Mutating a minibinder against a GNAT family acetyltransferase

A tryptophan, set in a loop just ahead of a helix, is the most distinctive residue of this site on the target, a GNAT family acetyltransferase from the Terrabacteria group. The binder was a helical miniprotein of 94 residues. Every structure and binding outcome here came from prediction, and none was measured.

Target sequence: MSKIPIMKTERLLLRPITHGDLEAIFDYSSSENVARYVTWQAHTSLEDTKAFMALIFNGYQQGNLMLWGIEYAGTIIGTIDFVTINDTHKYAEIGYVLSEDFWNKGFTTEATKKLIDFGFNELDLVSIQARCFEENIGSQKVMEKSGMQFEGLLRKSMLVKGQYQNVKMYAITDDYRNL

Starting binder sequence: DKVEEELERLLEFGDEHEDEFSEKEREILERLKEKFEKYKAAKDDGDRKRSYLMQLALIAYDFKEEYGGEADPVFLYYLNKFLAALADELYPFR

A model of the two together, with the target as the first chain:
Amino acid sequence: MSKIPIMKTERLLLRPITHGDLEAIFDYSSSENVARYVTWQAHTSLEDTKAFMALIFNGYQQGNLMLWGIEYAGTIIGTIDFVTINDTHKYAEIGYVLSEDFWNKGFTTEATKKLIDFGFNELDLVSIQARCFEENIGSQKVMEKSGMQFEGLLRKSMLVKGQYQNVKMYAITDDYRNL
Amino acid sequence: DKVEEELERLLEFGDEHEDEFSEKEREILERLKEKFEKYKAAKDDGDRKRSYLMQLALIAYDFKEEYGGEADPVFLYYLNKFLAALADELYPFR
């Protein structure tokens, strides 16, 4: 897909990131707290962030990247994406990151619910999944509040920054909206 | 190492077709080669290797953005495969 749609929630605008978002993205990507539960290291310079953004812009050009910037009050405070999409079996996985200044305000849950709705209604998915490290309680709460159900703990399933992590798997299926 | 494989393929294509390229294409090939040697020389220094990979991504994408409309299509094919491998290496699973 060469262009993703712009979407709105109660408080958020979900849109493609652009070159003008550089400093906002660096601000949260340079936080060790933000990087704690992701696979990448905190950014140490604007060049790190430019490289990240270059990979995203390339993904947009190739038409394979479904990633939105999460905009609140005129600035990007995070990203949310379909990390994988399987069009044969109609499932996808959601991933996200949010600026620590905006944690615990329901923003990630709000964005996640919007992507779930989009995935079921516009992409005809039947299952939408997410995962988090066992220790990432905040992400676990986001998945639960988004209506996802716990499906299992995968022990030592990811090698991240030299450590094997236990991963919690969550999913929601398209029939929930008919109940 | 998928990143090394894709960059090596791009550089081999570049060496085989050097006289068919513009000055800009030859210039970026030299920049990629130089940075790749530094990446390989970093050995077990994971932070330095990651920094070089991020610099390689920026070099490749900046060329594509500025000169991609004029570049050889096969050169762009290899460049895009290298960029995709970089994305997978640097940002797996988020």
């Amino acid at each position: 897909m060469s262009k993703i749609p712009i979407m709105k929630t109660e408080r958020l605008l979900l849109r493609p990131i652009t070159h003008g978002d550089l400093e906002a993205i660096f601000d949260y990507s340079s936080s060790e707290n933000v990087a704690r539960y992701v696979t990448w290291q905190a950014h140490t310079s604007l060049e790190d962030t430019k490289a990240f953004m270059a990979l995203i812009f390339n993904g947009y050009q190739q038409g394979n990247l479904m990633l939105w910037g999460i905009e609140y009050a005129g600035t990007i405070i995070g990203t949310i994406d379909f990390v994988t999409i399987n069009d044969t079996h109609k499932y996808a996985e959601i991933g996200y990151v949010l600026s620590e200044d905006f944690w615990n305000k329901g923003f990630t849950t709000e964005a996640t619910k919007k992507l779930i709705d989009f995935g079921f209604n516009e992409l005809d998915l039947v299952s939408i999944q997410a995962r988090c490290f066992e220790e990432n309680i905040g992400s676990q709460k986001v998945m639960e509040k988004s209506g996802m159900q716990f499906e299992g703990l995968l022990r030592k399933s990811m090698l991240v920054k030299g450590q094997y992590q236990n991963v919690k798997m969550y999913a929601i299926t398209d029939d929930y909206r008919n109940l | 190492d998928k990143v090394e494989e894709e960059l090596e393929r791009l550089l081999e294509f570049g060496d085989e077709h050097e006289d068919e390229f513009s000055e800009k294409e030859r210039e970026i090939l030299e920049r990629l080669k130089e940075k790749f040697e530094k990446y390989k020389a970093a050995k077990d220094d994971g932070d330095r290797k990651r920094s070089y990979l991020m610099q390689l991504a920026l070099i490749a994408y900046d060329f594509k953005e500025e000169y991609g409309g004029e570049a050889d299509p096969v050169f762009l094919y290899y460049l895009n495969k290298f960029l995709a491998a970089l994305a997978d290496e640097l940002y797996p699973f988020r």

In the starting model, binder helices 3 and 4 lay against the target helix that carries A51, L55 and N58, while the binder's C-terminal tail reached toward the tryptophan, W40. Each mutant was made from the best binder so far, the incumbent.

The binder with L83->K was predicted to underperform the incumbent by a wide margin. L83, on helix 4, had rested against target N58, and with lysine there the binder could not be placed reliably. A charge was probably hard to accommodate where the helices met.

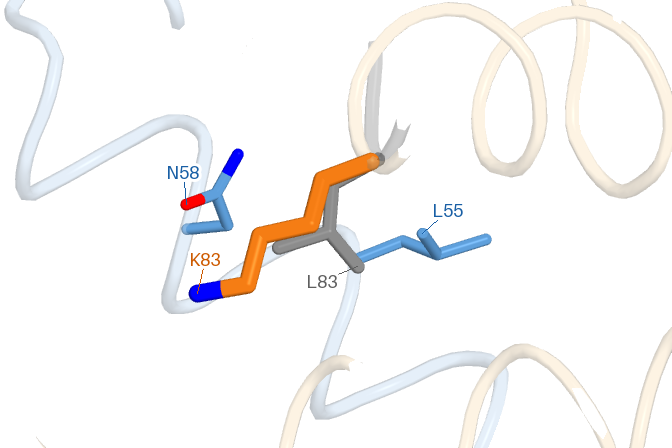
L83->K laid onto the earlier pose, with the old side chain in gray, the new one in orange, and target L55 and N58 in blue. Each close-up shows one of several predicted models, with close polar atoms joined by dashes; a bond that most other predictions lack is treated as absent in the text.

With L83->F on the binder, predicted binding went down. No dependable model emerged to show what became of the contact with target N58. Phenylalanine kept the position nonpolar, so I suspect that size or shape mattered as well.

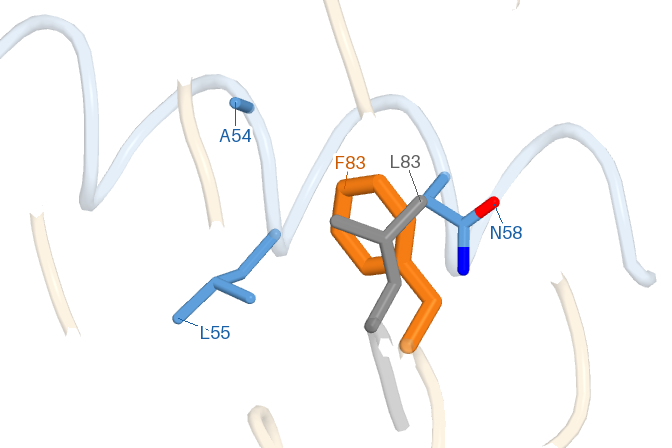
Binder L83->F beside target A54, L55 and N58.

For K64->E, computed binding to the target was far lower. The lysine, on helix 3, had hydrogen-bonded to target N58 and Q61, and the mutant had no convincing docked position. Glutamate is shorter and cannot donate hydrogen bonds to those amides, which may explain the loss.

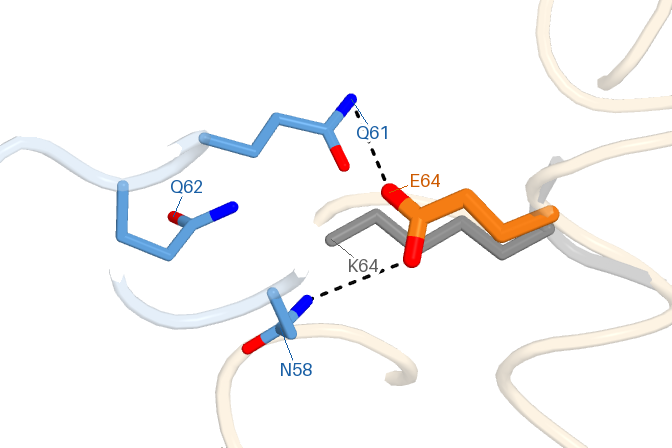
Binder K64->E with target N58, Q61 and Q62.

Following Y61->M, the target was expected to be bound much less well than by the incumbent. From helix 3, the tyrosine had lain across target A54, F57 and N58 and hydrogen-bonded to Q61. Methionine offers neither a broad ring nor a hydroxyl, and the binder's placement became uncertain, though I cannot say which feature was missed more.

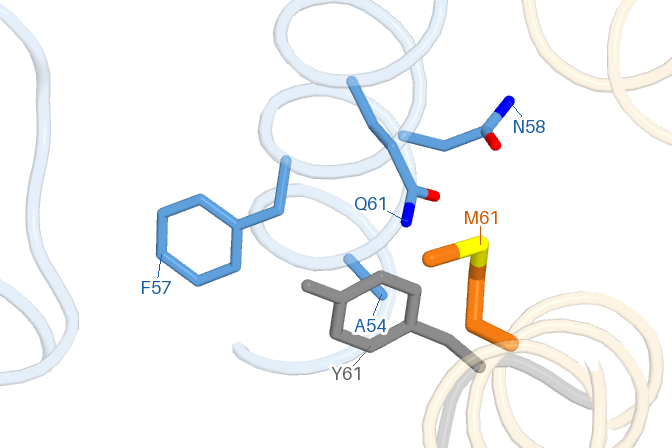
Binder Y61->M near target A54, F57, N58 and Q61.

R94->E was predicted to weaken binding. At the tip of the tail, the arginine had formed a salt bridge with D81 on a target strand. The mutant gave no trustworthy complex, plausibly because one carboxylate would now face another.

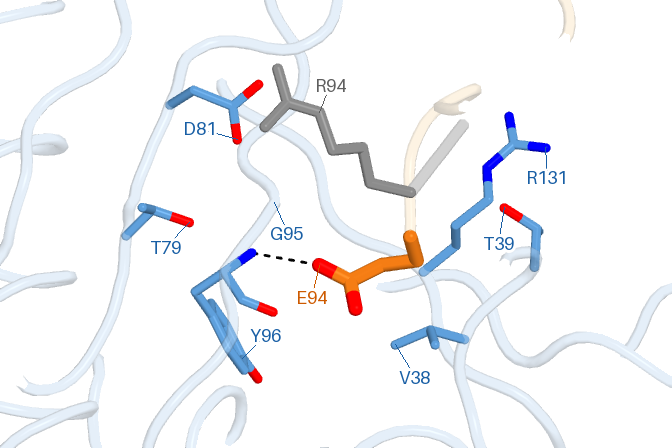
Binder R94->E among target residues including T39, D81, Y96 and R131.

The binder with A57->L fell short of the incumbent in the prediction. The helix 3 alanine had sat against target L55, and the larger residue left the binding mode unresolved. There was probably little room for more than a methyl group.

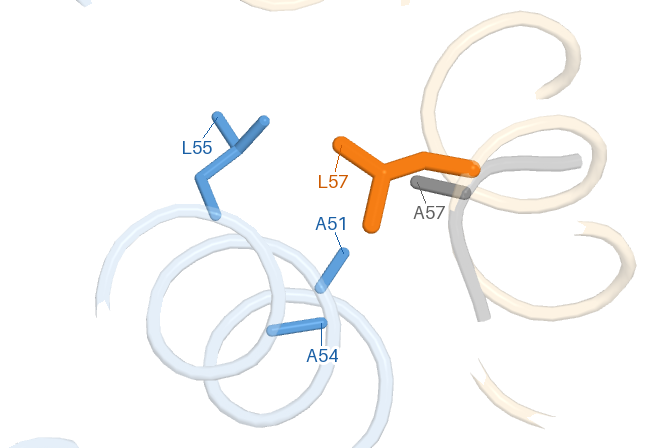
Binder A57->L facing target A51, A54 and L55.

With R94->M, predicted binding went up, and this mutant became the incumbent. The tail gave up its salt bridge to target D81, and the methionine settled against target F52 and L67. Apparently the tip could reach a hydrophobic patch as well as the acid, and a flexible nonpolar chain could use it.

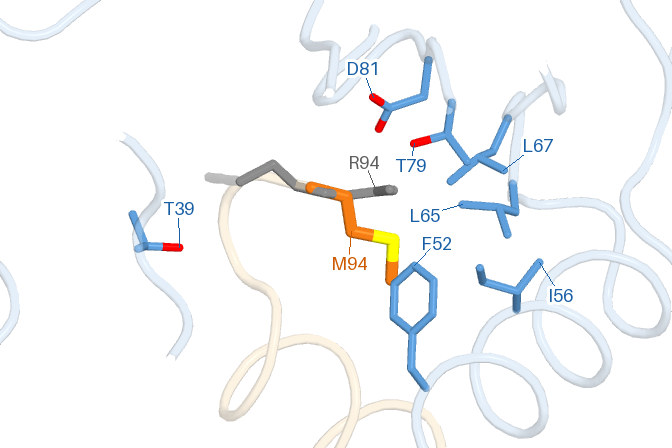
Binder R94->M among target residues including F52, L67 and D81.

For M54->K, modelled binding was higher, and the mutation was carried forward alongside M94. Like the methionine, this helix 3 lysine lay against target D48 and A51, but it added a salt bridge to D48. The likely advantage was that its aliphatic stem preserved the packing while its amine paired with the acid.

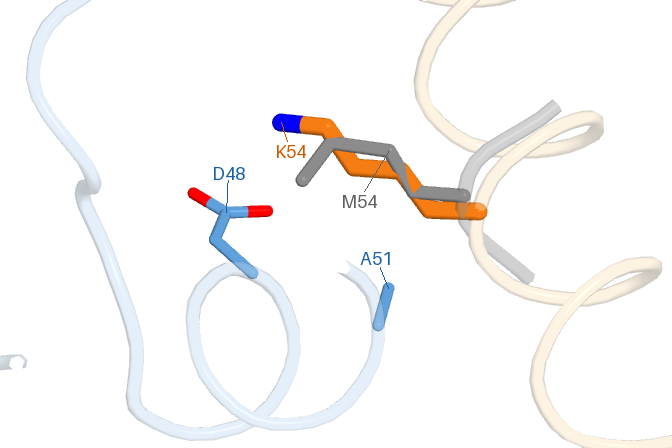
Binder M54->K next to target D48 and A51.

Following L86->F, the target was predicted to be bound far more weakly. L86, on helix 4, had only grazed target L55, yet the mutant could not be docked with any certainty. So light a contact does not explain so large a loss.

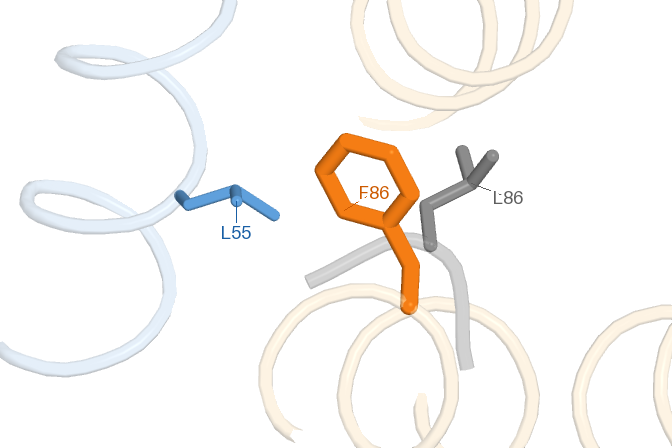
Binder L86->F and target L55.

P92->L was predicted to weaken binding sharply. This tail proline had made a backbone hydrogen bond to target T39, whereas leucine simply leaned on T39, and the binder shifted. Binder L90 gained packing against target L55, but binder Y91 came off W40 and L55, and binder F93 came off T39. My reading is that the rigid proline had held its aromatic neighbours in register.

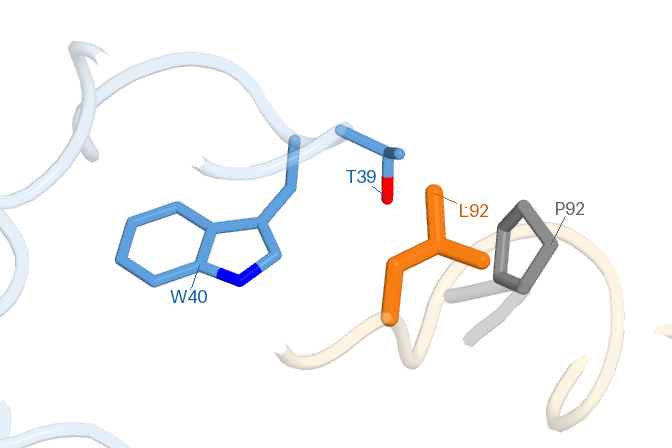
Binder P92->L beside target T39 and W40.

The binder with L83->I trailed the incumbent badly in computed binding. Isoleucine still met target N58, but binder Y61 lost its hydrogen bond to target Q61, and binder F93 lost touch with target T39. Since lysine, phenylalanine and a beta-branched isomer had all fared worse, the position seemed to need the particular shape of leucine.

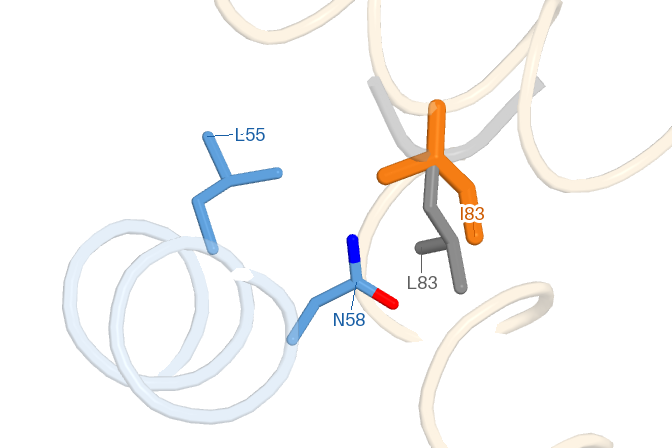
Binder L83->I with target L55 and N58.

With L90->A, predicted binding dropped steeply. The helix 4 leucine had only brushed target W40 and L55, but trimming it left no reliable complex. It may have supported the neighbouring tail, a role its target contacts would not reveal.

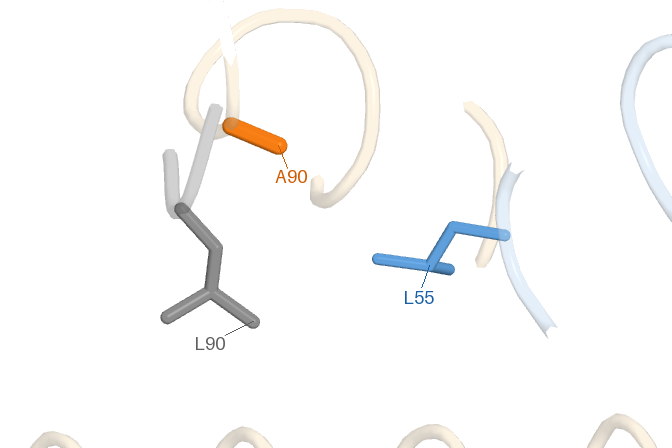
Binder L90->A laid onto the earlier pose, near target L55.

For A87->L, computed binding was higher, and the mutation joined K54 and M94 in the incumbent. Both the old and new helix 4 side chains contacted target L55. Elsewhere, binder E65 gained a hydrogen bond to target Q61, and binder F93 gained packing against target R131. Leucine may have filled spare room beside L55 and so seated the whole binder better.

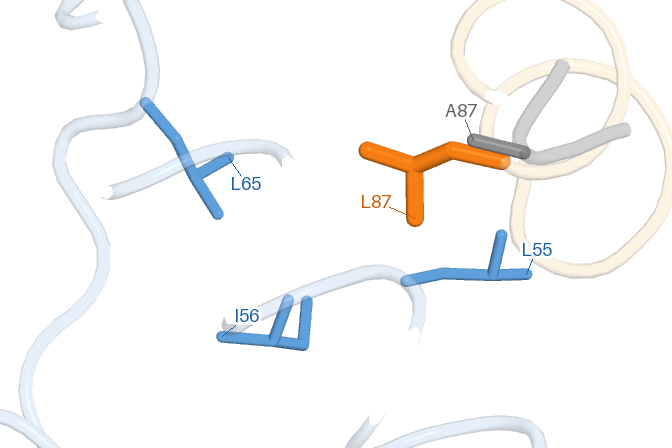
Binder A87->L near target L55, I56 and L65.

Following L90->Q, the target was expected to be bound much more poorly. Glutamine skimmed target T39 and F52 as well as W40 and L55, and the binder moved. Binder L87 reached target L65, while binder Y91 left W40, F52 and L55 for target V83 and a backbone hydrogen bond to T39. The new contacts apparently did not repay pulling the tyrosine from its hydrophobic seat.

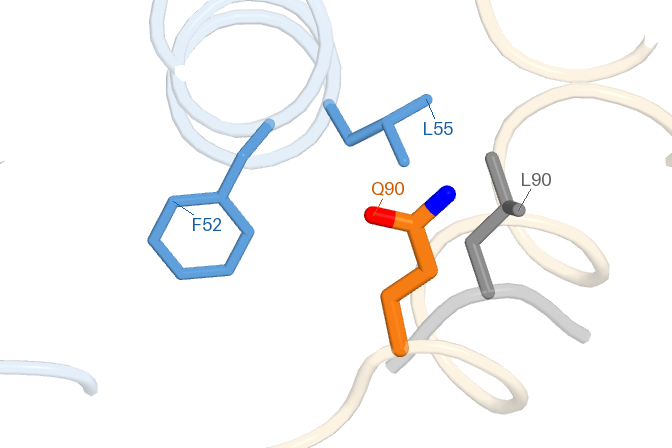
Binder L90->Q beside target F52 and L55.

L90->F was predicted to weaken binding greatly. Phenylalanine pressed on target L55 more fully than leucine had, but binder Y91 again lost W40, F52 and L55. The tyrosine instead lay against target D81, hydrogen-bonding to it and making a backbone hydrogen bond to T39. Together with the alanine and glutamine mutants, this suggested that L90 served mainly to position Y91.

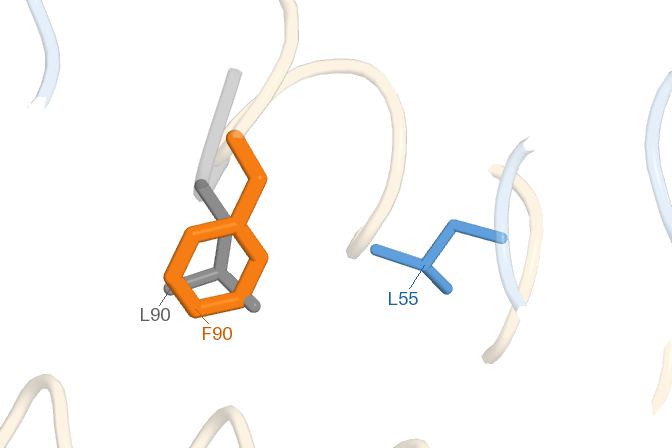
Binder L90->F and target L55.

The binder with M94->R, a return to the starting residue, was predicted to outbind the incumbent and replaced it. By then the methionine was resting on target L67 alone, without F52. Arginine kept the L67 contact, lay along target D81 with the salt bridge restored, and added a backbone hydrogen bond to W40. K54 and L87 had arrived since the earlier comparison, so the preference at position 94 probably depended on how the rest of the binder sat.

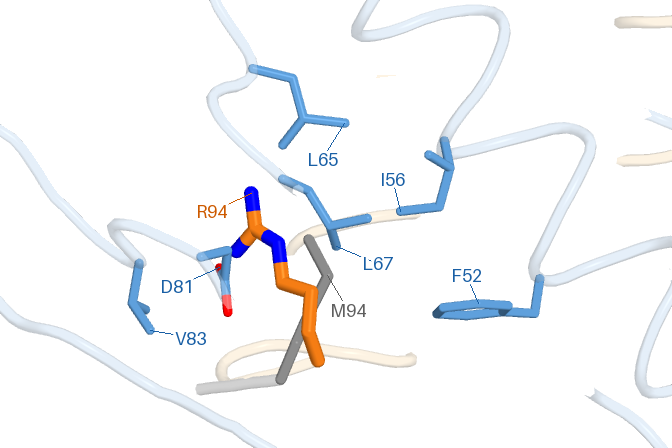
Binder M94->R among target residues including F52, L67, D81 and V83.

That mutant was the best design overall. It differed from the start only by M54->K and A87->L, yet its predicted binding was far better, and its interface was modelled with confidence.

Final binder sequence: DKVEEELERLLEFGDEHEDEFSEKEREILERLKEKFEKYKAAKDDGDRKRSYLKQLALIAYDFKEEYGGEADPVFLYYLNKFLAALLDELYPFR

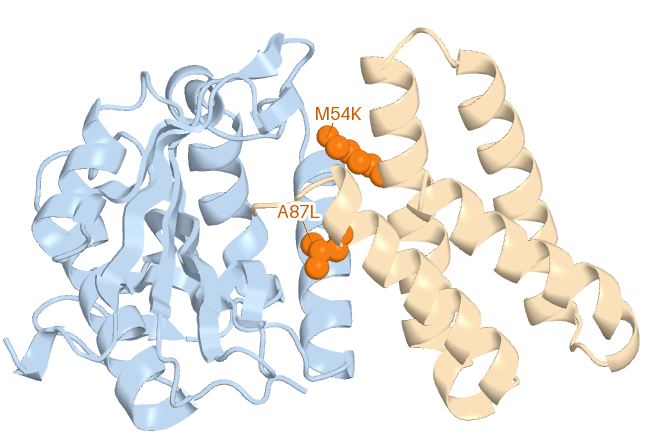
The final complex, with the target in pale blue, the binder in pale orange, and the changed binder side chains K54 and L87 as orange spheres.

Against this target, the predictions favored a closely fitted nonpolar surface around target L55, with a small alanine at binder position 57 and leucines at 83, 86 and 87. Along the same target helix, they favored binder K54 opposite D48, the ring and hydroxyl of binder Y61 across A54, F57, N58 and Q61, and a donor such as binder K64 for N58 and Q61. Binder L90 and P92 appeared to keep Y91 on target W40, F52 and L55, with binder F93 on target T39, V83, R131 and M158. Position 94 suited a long side chain, arginine for target D81 in the final setting or methionine for the nearby hydrophobic patch in an earlier one.

The changes to avoid in the binder, by these predictions, were acids at 64 or 94, extra bulk at 57 or 86, loss of the tyrosine at 61, and any of the tested replacements for L83, L90 or P92, however conservative they looked.